Interviewer: We start with a nanobody against a DUF2850 domain-containing protein from Vibrio bivalvicida.
Target: MLWIEVDAPDYNTDVLFLNERGVYRNERLISTRFLFDGTTVTIKTGQGNYVYQIAGSDNKPLLKRLEPSIPPKRFAKGS
Starting binder: QVQLQESGGGLVQPGGSLRLSCAASGDSHSFSLVGWYRQAPGHQRELVAVKARGNRTLYTESVKGRFTISRDNARKMVYLQMNSLKPEDTAVYYCNAIHVSSGGGNYDLDDYWGQGTQVTVSS

The two are predicted to dock like this:
Amino acid sequence: MLWIEVDAPDYNTDVLFLNERGVYRNERLISTRFLFDGTTVTIKTGQGNYVYQIAGSDNKPLLKRLEPSIPPKRFAKGS
Amino acid sequence: QVQLQESGGGLVQPGGSLRLSCAASGDSHSFSLVGWYRQAPGHQRELVAVKARGNRTLYTESVKGRFTISRDNARKMVYLQMNSLKPEDTAVYYCNAIHVSSGGGNYDLDDYWGQGTQVTVSS
């Protein structure tokens, strides 16, 4: 499942990829699993936790990064 | 309107190389993400490689070290260099481009696909 940064600067776009092996940030596997509590995805990494809230609608889903909260980041579901 | 057209597919022996090309035509020059996907008969379409702005790439595990995605923004081209090809790489390869834009509290995602080019790896 591919997620693409919304409101990215023109020179850089972050990408998340989630599959059965884990979570990839851009080209790097950052965690082998994630925790989901129904609305929030928590990804534990060696560099700390990344926490995302599932938001948006069924046909335009959105991941909103809660931790780290600065800078704010949002991701659209890709292909 | 954006149109994508793949080329460079063909028949190649195991261990050989191919370079796929994807030409973009139309209004947009600033895709958020470009990529290559493939579909073999009886299988779902799978991600092969993607490249975002800022030299950010992702490859499926089975092609790491053998395939390289690149883009030439001035020429509106996306490439996939395919080395050390295996029979398992046989598929139709599709070019994909995505543009993400936002306005207010929502976003728009424009998703463009080529028609595909056949790659066959066989003795």
How does it sit?

Designer: In the model, binder L33 lies on the target's L2 and I4, and L47 on F17. The CDR2 loop follows the target's polar loop: R53 meets D10, N12 and T13, R56 pairs with D14, and T57 bonds to E27. L58 covers F17 and Y24, while E61 pairs with R21. In CDR3, Y107 rests on V6, K60, L62 and A76, D108 pairs with K60, and D111 bonds to S79. Structures and outcomes alike are computed, not measured: each edit's effect comes from comparing the interface scores a structure prediction model gives. Whether any version really binds is unknown.

Interviewer: The first candidate joins two edits, R56N/D108E. Is it expected to keep, gain or lose binding?

Designer: Likely to gain it, so both edits enter the baseline. R56 had a salt bridge with the target's D14. N56 gives that up but still bonds to N12 and touches N26, and adds a hydrogen bond to the backbone of T13. E108 keeps the salt bridge with K60. A small polar side chain may suit this polar loop, though the pair can't be separated.

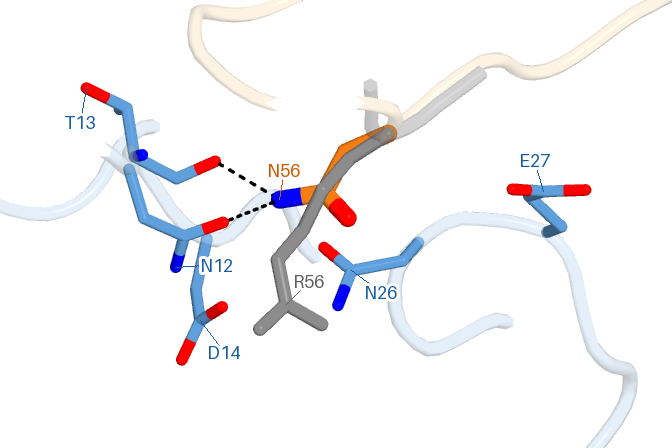
Close-up of R56N, with the old side chain in gray, the new one in orange, and the target's N12, T13, D14, N26 and E27 in blue. Dashes in these pictures mark polar contacts in a single prediction; some don't hold up in repeat predictions, and the text doesn't count them.

Interviewer: Next, G54S/D111N. Beneficial, detrimental or neutral?

Designer: Detrimental, by prediction, and the baseline stays. G54 had a backbone-to-backbone hydrogen bond with the target's Y11, and D111 bonded to S79. Neither new residue is placed reliably by the model, so the contacts can't say which edit hurts, or why.

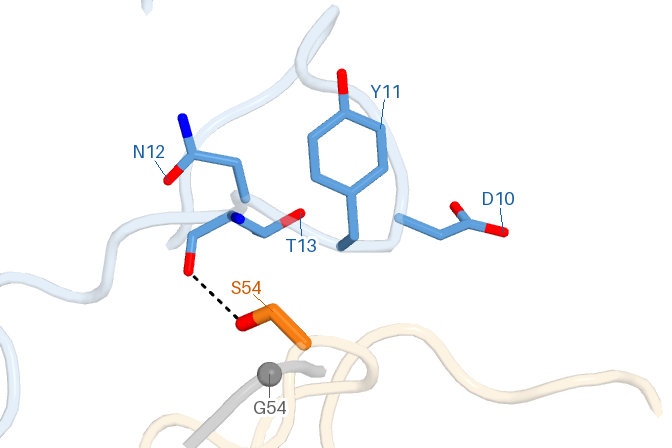
Close-up of G54S near the target's D10, Y11, N12 and T13.

Interviewer: Then a triple, S32L/T57Q/L58F. Is it predicted to bind less well than the baseline?

Designer: No, better, and all three edits are carried forward. S32 made only slight contact with the target's I4, where L32 now rests firmly. Q57 bonds to E27 through both backbone and side chain. F58 covers F17, Y24 and N26, where L58 reached only F17. R53 also gains a salt bridge with D10, while G54 loses its bond to Y11. Added nonpolar surface at 32 and 58 probably helps, but no edit is tested alone.

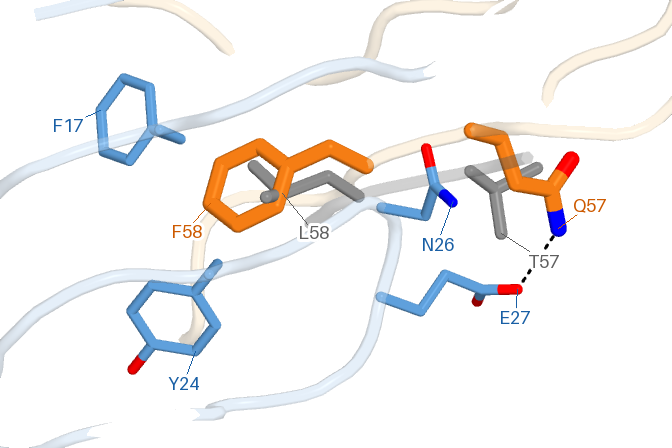
Close-up of T57Q and L58F beside the target's F17, Y24, N26 and E27.

Interviewer: In CDR3, N106D/Y107F. Affinity-enhancing, affinity-reducing or neutral?

Designer: Affinity-enhancing, as modelled, and both edits join the baseline. N106 had no steady contact; D106 forms a salt bridge with the target's K60. Y107 gives up its side-chain hydrogen bond to the backbone of P61, but F107 spreads over V6, K60, L62, R74 and A76, and its own backbone bonds to K60. The new charge pairing and the wider nonpolar contact are both plausible reasons.

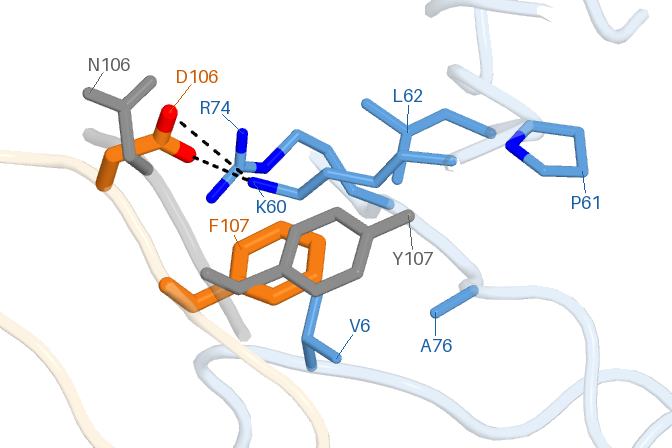
Close-up of N106D and Y107F near the target's V6, K60, P61, L62, R74 and A76.

Interviewer: Now a single edit, L32W. Would you expect binding to be kept, gained or lost?

Designer: Likely lost, and by a large margin, so L32 stays. W32 actually touches more of the target: I4, E5 and V6, with a hydrogen bond to the backbone of E5. But L47 loses L2, F58 loses N26 and L109 loses A76. The larger ring system may be crowding its neighbors out of place.

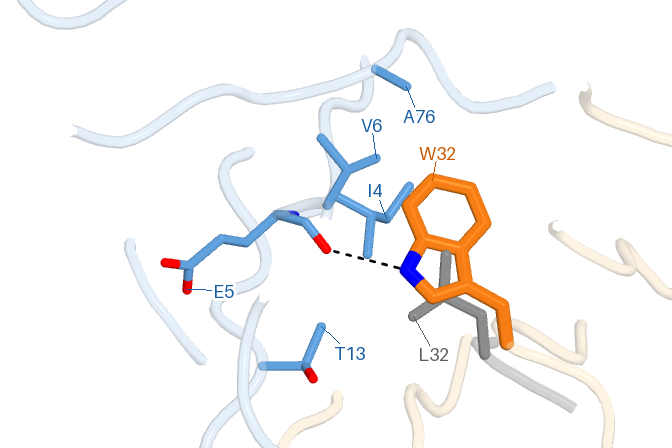
Close-up of L32W near the target's I4, E5, V6, T13 and A76.

Interviewer: What about L32S/L33A/D111E? Choose a label: beneficial, detrimental or neutral.

Designer: Detrimental, in the prediction, and the baseline holds. L32 and L33 both rest on the target's I4, while S32 and A33 hardly reach it. E111 does well by comparison, bonding to S79 and lying against it. R53 also loses its salt bridge with D10. The likeliest cause is the lost nonpolar cover over I4, though three edits are mixed here.

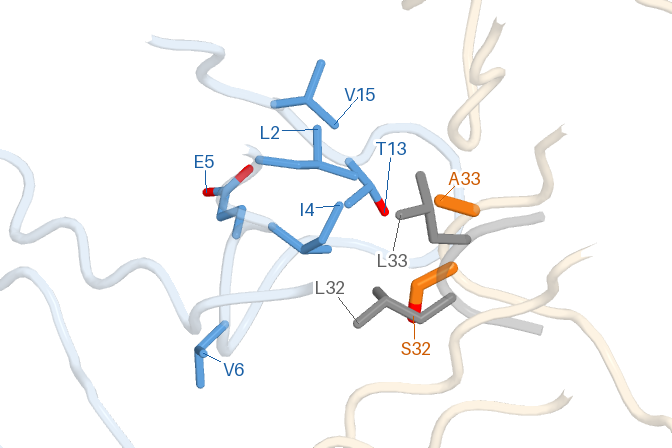
Close-up of L32S and L33A near the target's L2, I4, E5, V6, T13 and V15.

Interviewer: Does L33Y/F58I look set to bind less well than the baseline?

Designer: Yes, far less well, as predicted, so neither edit is kept. Y33 adds contacts with the target's L2 and G78 and hydrogen bonds to S79. I58 keeps F17 and N26 but swaps Y24 for V15, and G54 loses its backbone bond to D10. Losing the aromatic ring at 58 may matter, but these contacts don't really account for so large a drop.

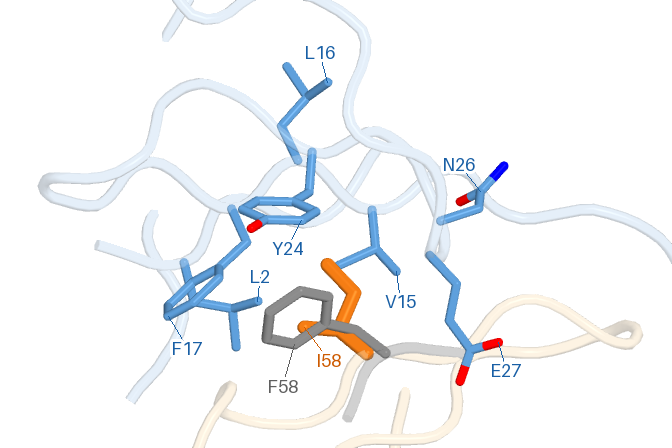
Close-up of F58I near the target's L2, V15, L16, F17, Y24, N26 and E27.

Interviewer: A52V/L109M looks gentler on paper. Enhancing, reducing or neutral for affinity?

Designer: Affinity-reducing, by the model's estimate, and the baseline is unchanged. A52 sits snugly on the target's T13, whereas V52 has only loose contact there. M109 still touches A76, as L109 did. Elsewhere, N56 loses its bond to N12 and F107 loses R74. Valine's extra bulk may be unwelcome at 52, but L109M can't be cleared.

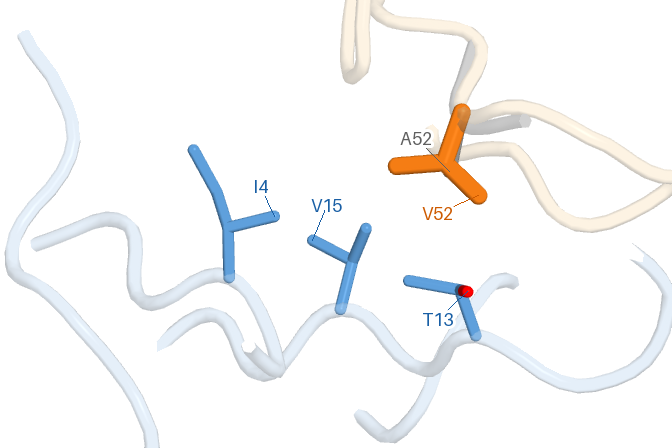
Close-up of A52V near the target's I4, T13 and V15.

Interviewer: And Y59F/V100I: is binding expected to hold, rise or fall?

Designer: It is expected to rise, and both edits go into the baseline. Y59 only grazed the target's E27; F59 settles against it. V100 had no steady contact, while I100 reaches V6. L109 loses A76 along the way. Isoleucine's larger nonpolar side chain plausibly helps next to V6, though the two edits share the credit.

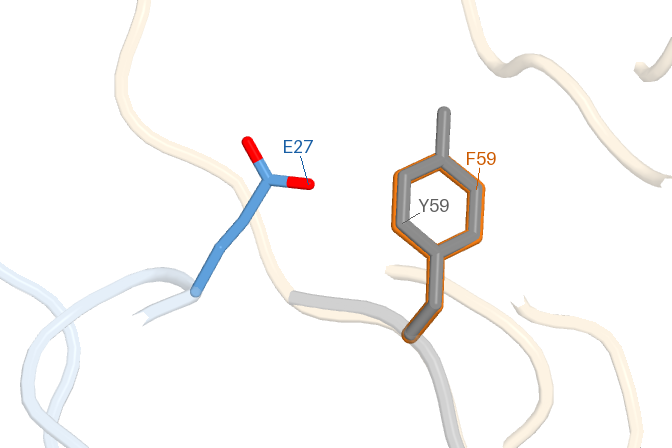
Close-up of Y59F near the target's E27.

Interviewer: Consider R53L/E108D. Beneficial, detrimental or neutral?

Designer: Strongly detrimental, according to the prediction, so R53 and E108 remain. L53 still touches the target's D10 but can't form the salt bridge R53 had. D108 pairs with K60, which E108 was only brushing, and that gain doesn't rescue the candidate. Losing a positive charge opposite D10 is the likely problem.

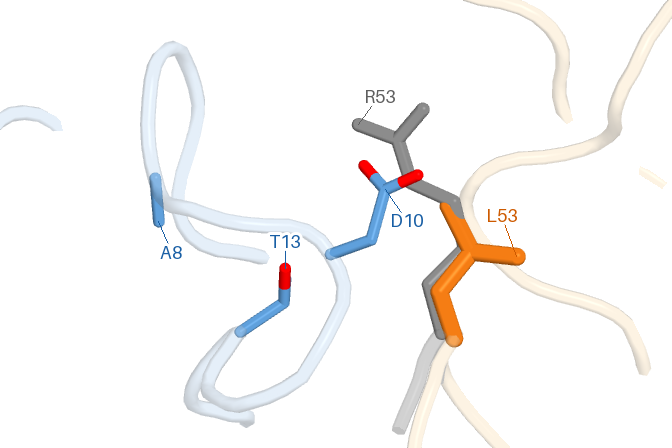
Close-up of R53L near the target's A8, D10 and T13.

Interviewer: Two more CDR2 edits, G54L/Q57Y. Is this one modelled as binding less well than the baseline?

Designer: Yes, much less well, and the baseline stays. G54 had a backbone-to-backbone bond with the target's D10, and Q57 bonded to E27 and lay against it. The model can't place either replacement with confidence, so there are no new contacts to reason from. Nor can the blame be divided between the two.

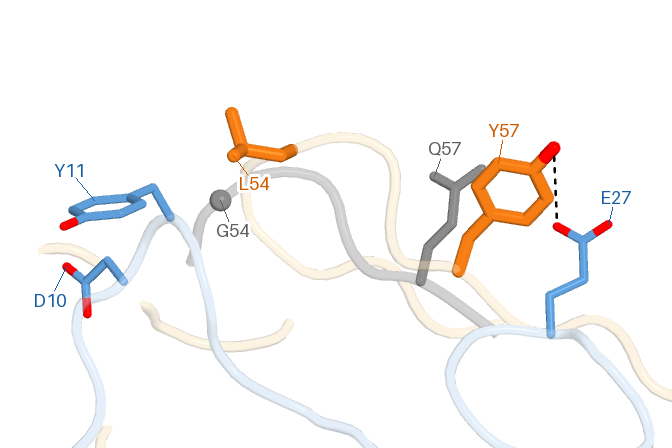
Close-up of G54L and Q57Y near the target's D10, Y11 and E27.

Interviewer: How would you class L32I/N56P: affinity-enhancing, affinity-reducing or neutral?

Designer: Affinity-reducing, and heavily so in the prediction; neither edit is adopted. I32 still covers the target's I4 and adds T13. N56 had hydrogen bonds to N12, D14, N26 and the backbone of T13, and P56 keeps none of them, only touching N12 and N26. Proline's side chain can't hydrogen-bond, which probably costs a lot in this polar loop.

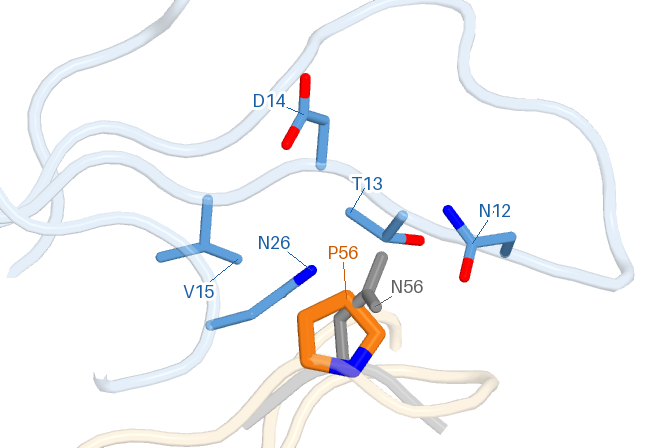
Close-up of N56P near the target's N12, T13, D14, V15 and N26.

Interviewer: With L33S/D106E, is binding likely to be kept, gained or lost?

Designer: Likely lost, so the baseline stands. S33 has only faint contact with the target's I4, where L33 sat firmly. E106 keeps the negative charge, yet the salt bridge D106 made with K60 is gone. A small polar side chain is probably a poor match for I4, but either edit could be responsible.

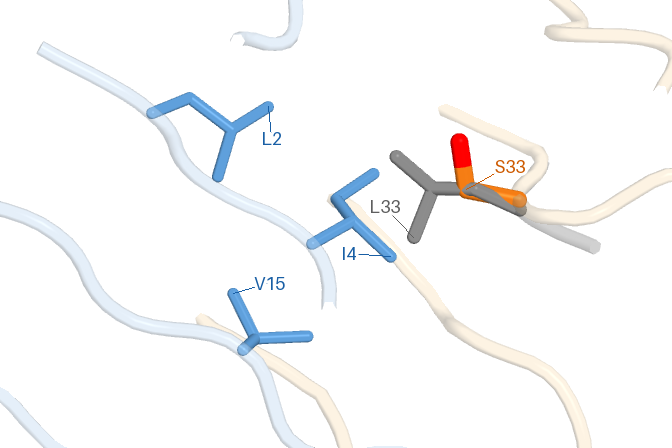
Close-up of L33S near the target's L2, I4 and V15.

Interviewer: F107Y/E108D puts back two residues from the starting design. Which label fits: beneficial, detrimental or neutral?

Designer: Detrimental, as computed, and F107 and E108 stay. Y107 regains a side-chain bond to the backbone of P61 and keeps its backbone bond to K60, but loses contact with the target's V6 and R74. D108 gains a salt bridge with K60. The ring may do better here without a polar hydroxyl, though the edits are tested only together.

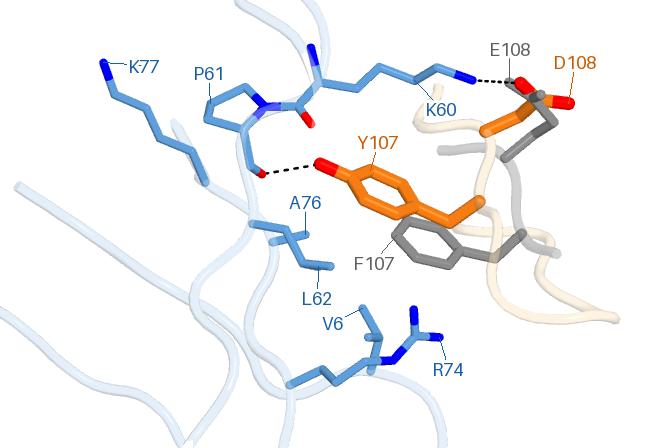
Close-up of F107Y and E108D near the target's V6, K60, P61, L62, R74, A76 and K77.

Interviewer: Is N56H/D106V expected to bind the target less well than the baseline?

Designer: Yes, less well, and neither edit is kept. H56 holds its bonds to the target's N12, D14 and N26 but loses the one to the backbone of T13. V106 has no steady contact, so the salt bridge from D106 to K60 disappears. An uncharged side chain can't replace that pairing, which may explain the loss.

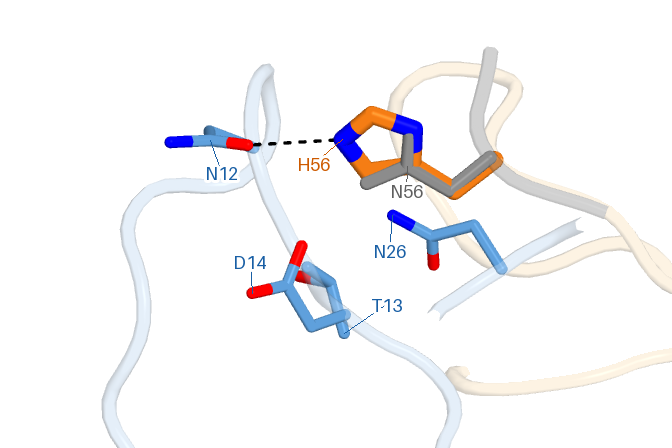
Close-up of N56H near the target's N12, T13, D14 and N26.

Interviewer: A single edit again, D111T. Enhancing, reducing or neutral for affinity?

Designer: Affinity-enhancing, by prediction, and T111 enters the baseline. The contacts don't explain it: D111 had a hydrogen bond to the target's S79, and T111 barely reaches that residue. Because the edit is alone, the effect does belong to it, but the reason stays open.

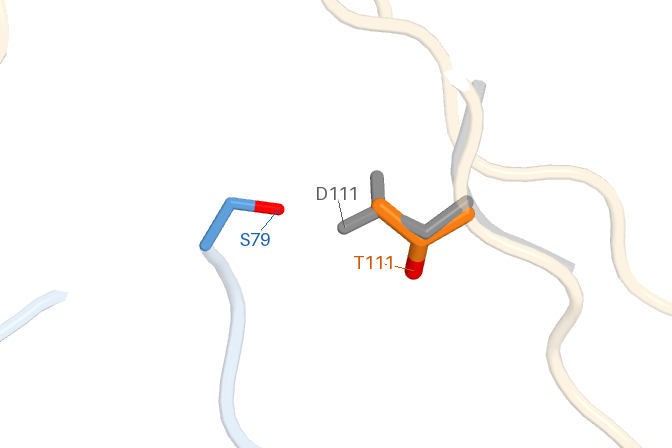
Close-up of D111T near the target's S79.

Interviewer: Then L33W/N96D. Would binding be expected to stay, improve or drop?

Designer: To drop sharply, so L33 and N96 remain. L33 rested on the target's I4, and N96 bonded to S79. Neither W33 nor D96 gets a trustworthy position in the model, so the cause can't be read from contacts or pinned on one edit.

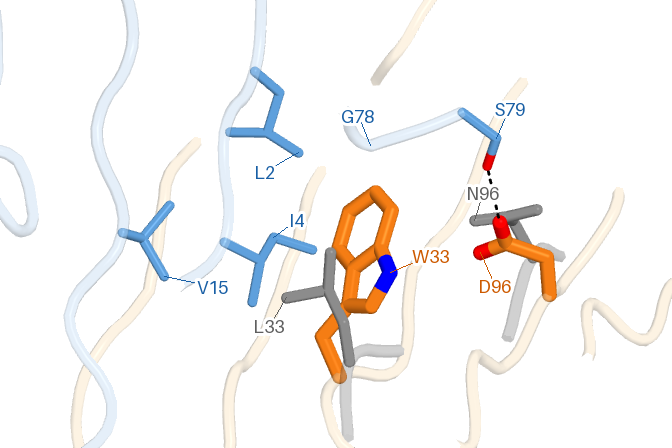
Close-up of L33W and N96D near the target's L2, I4, V15, G78 and S79.

Interviewer: And R53N/I98R: beneficial, detrimental or neutral?

Designer: Strongly detrimental, as predicted, and the baseline is kept. N53 touches the target's D10 but loses the salt bridge. R98 bonds to the backbone of K77 and rests on G78, where I98 made only light contact. Meanwhile F107 loses both its backbone bond to K60 and its packing there. The missing charge at 53 is a likely factor, but not an isolated one.

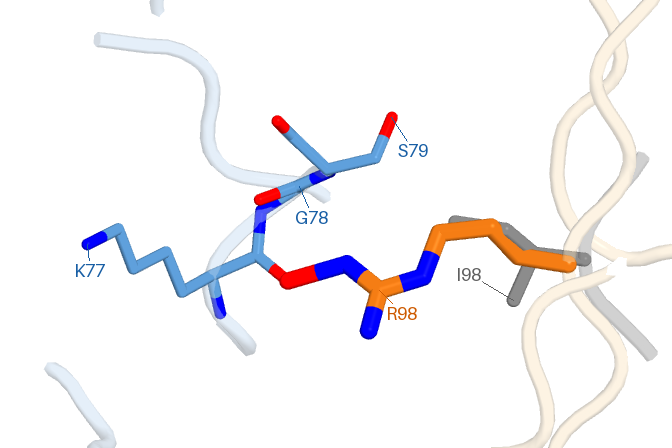
Close-up of I98R near the target's K77, G78 and S79.

Interviewer: Which design comes out best overall?

Designer: The baseline as it stood after D111T, predicted to bind far better than the starting design. It carries S32L, R56N, T57Q, L58F, Y59F, V100I, N106D, Y107F, D108E and D111T.
Final binder: QVQLQESGGGLVQPGGSLRLSCAASGDSHSFLLVGWYRQAPGHQRELVAVKARGNNQFFTESVKGRFTISRDNARKMVYLQMNSLKPEDTAVYYCNAIHISSGGGDFELDTYWGQGTQVTVSS

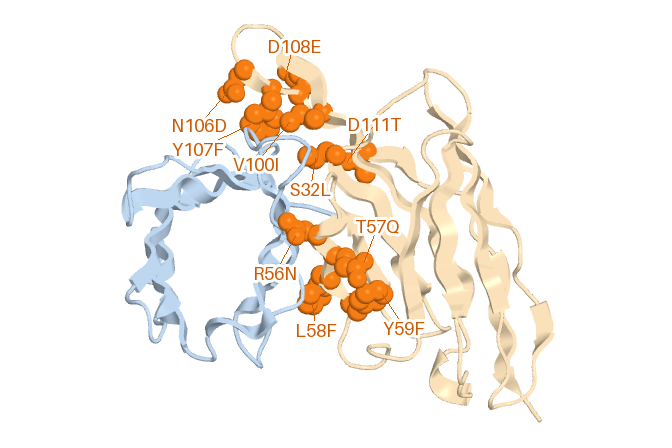
The whole final complex, with the target in pale blue, the binder in pale orange, and the side chains that differ from the start as orange spheres.

Interviewer: So what does this target want from a binder?

Designer: The predictions favor nonpolar cover over its strands. Leucine suits 32 and 33, facing I4: tryptophan at 32 fails on its own, and every replacement at 33 sits in a losing candidate. Phenylalanine is favored at 58, over F17 and Y24, and at 107, over V6, L62 and A76, with isoleucine at 100 near V6.

The polar loop wants matched partners: arginine at 53 for D10, asparagine at 56 for N12, D14 and T13, and glutamine at 57 for E27. Glycine at 54 and alanine at 52 are best left alone, since larger residues there appear only in losing candidates. Aspartate at 106 supplies a negative charge near K60 and R74; glutamate and valine there both come in losing pairs.

Some doubt remains. Glutamate or aspartate at 108 can pair with K60, and no test separates them. Threonine at 111 is favored without a visible reason. What to avoid is oversized rings at 32, small or polar residues facing I4, and loss of the positive charge at 53. Extra contacts alone are a poor guide: W32 gains several and is still predicted to bind far less well.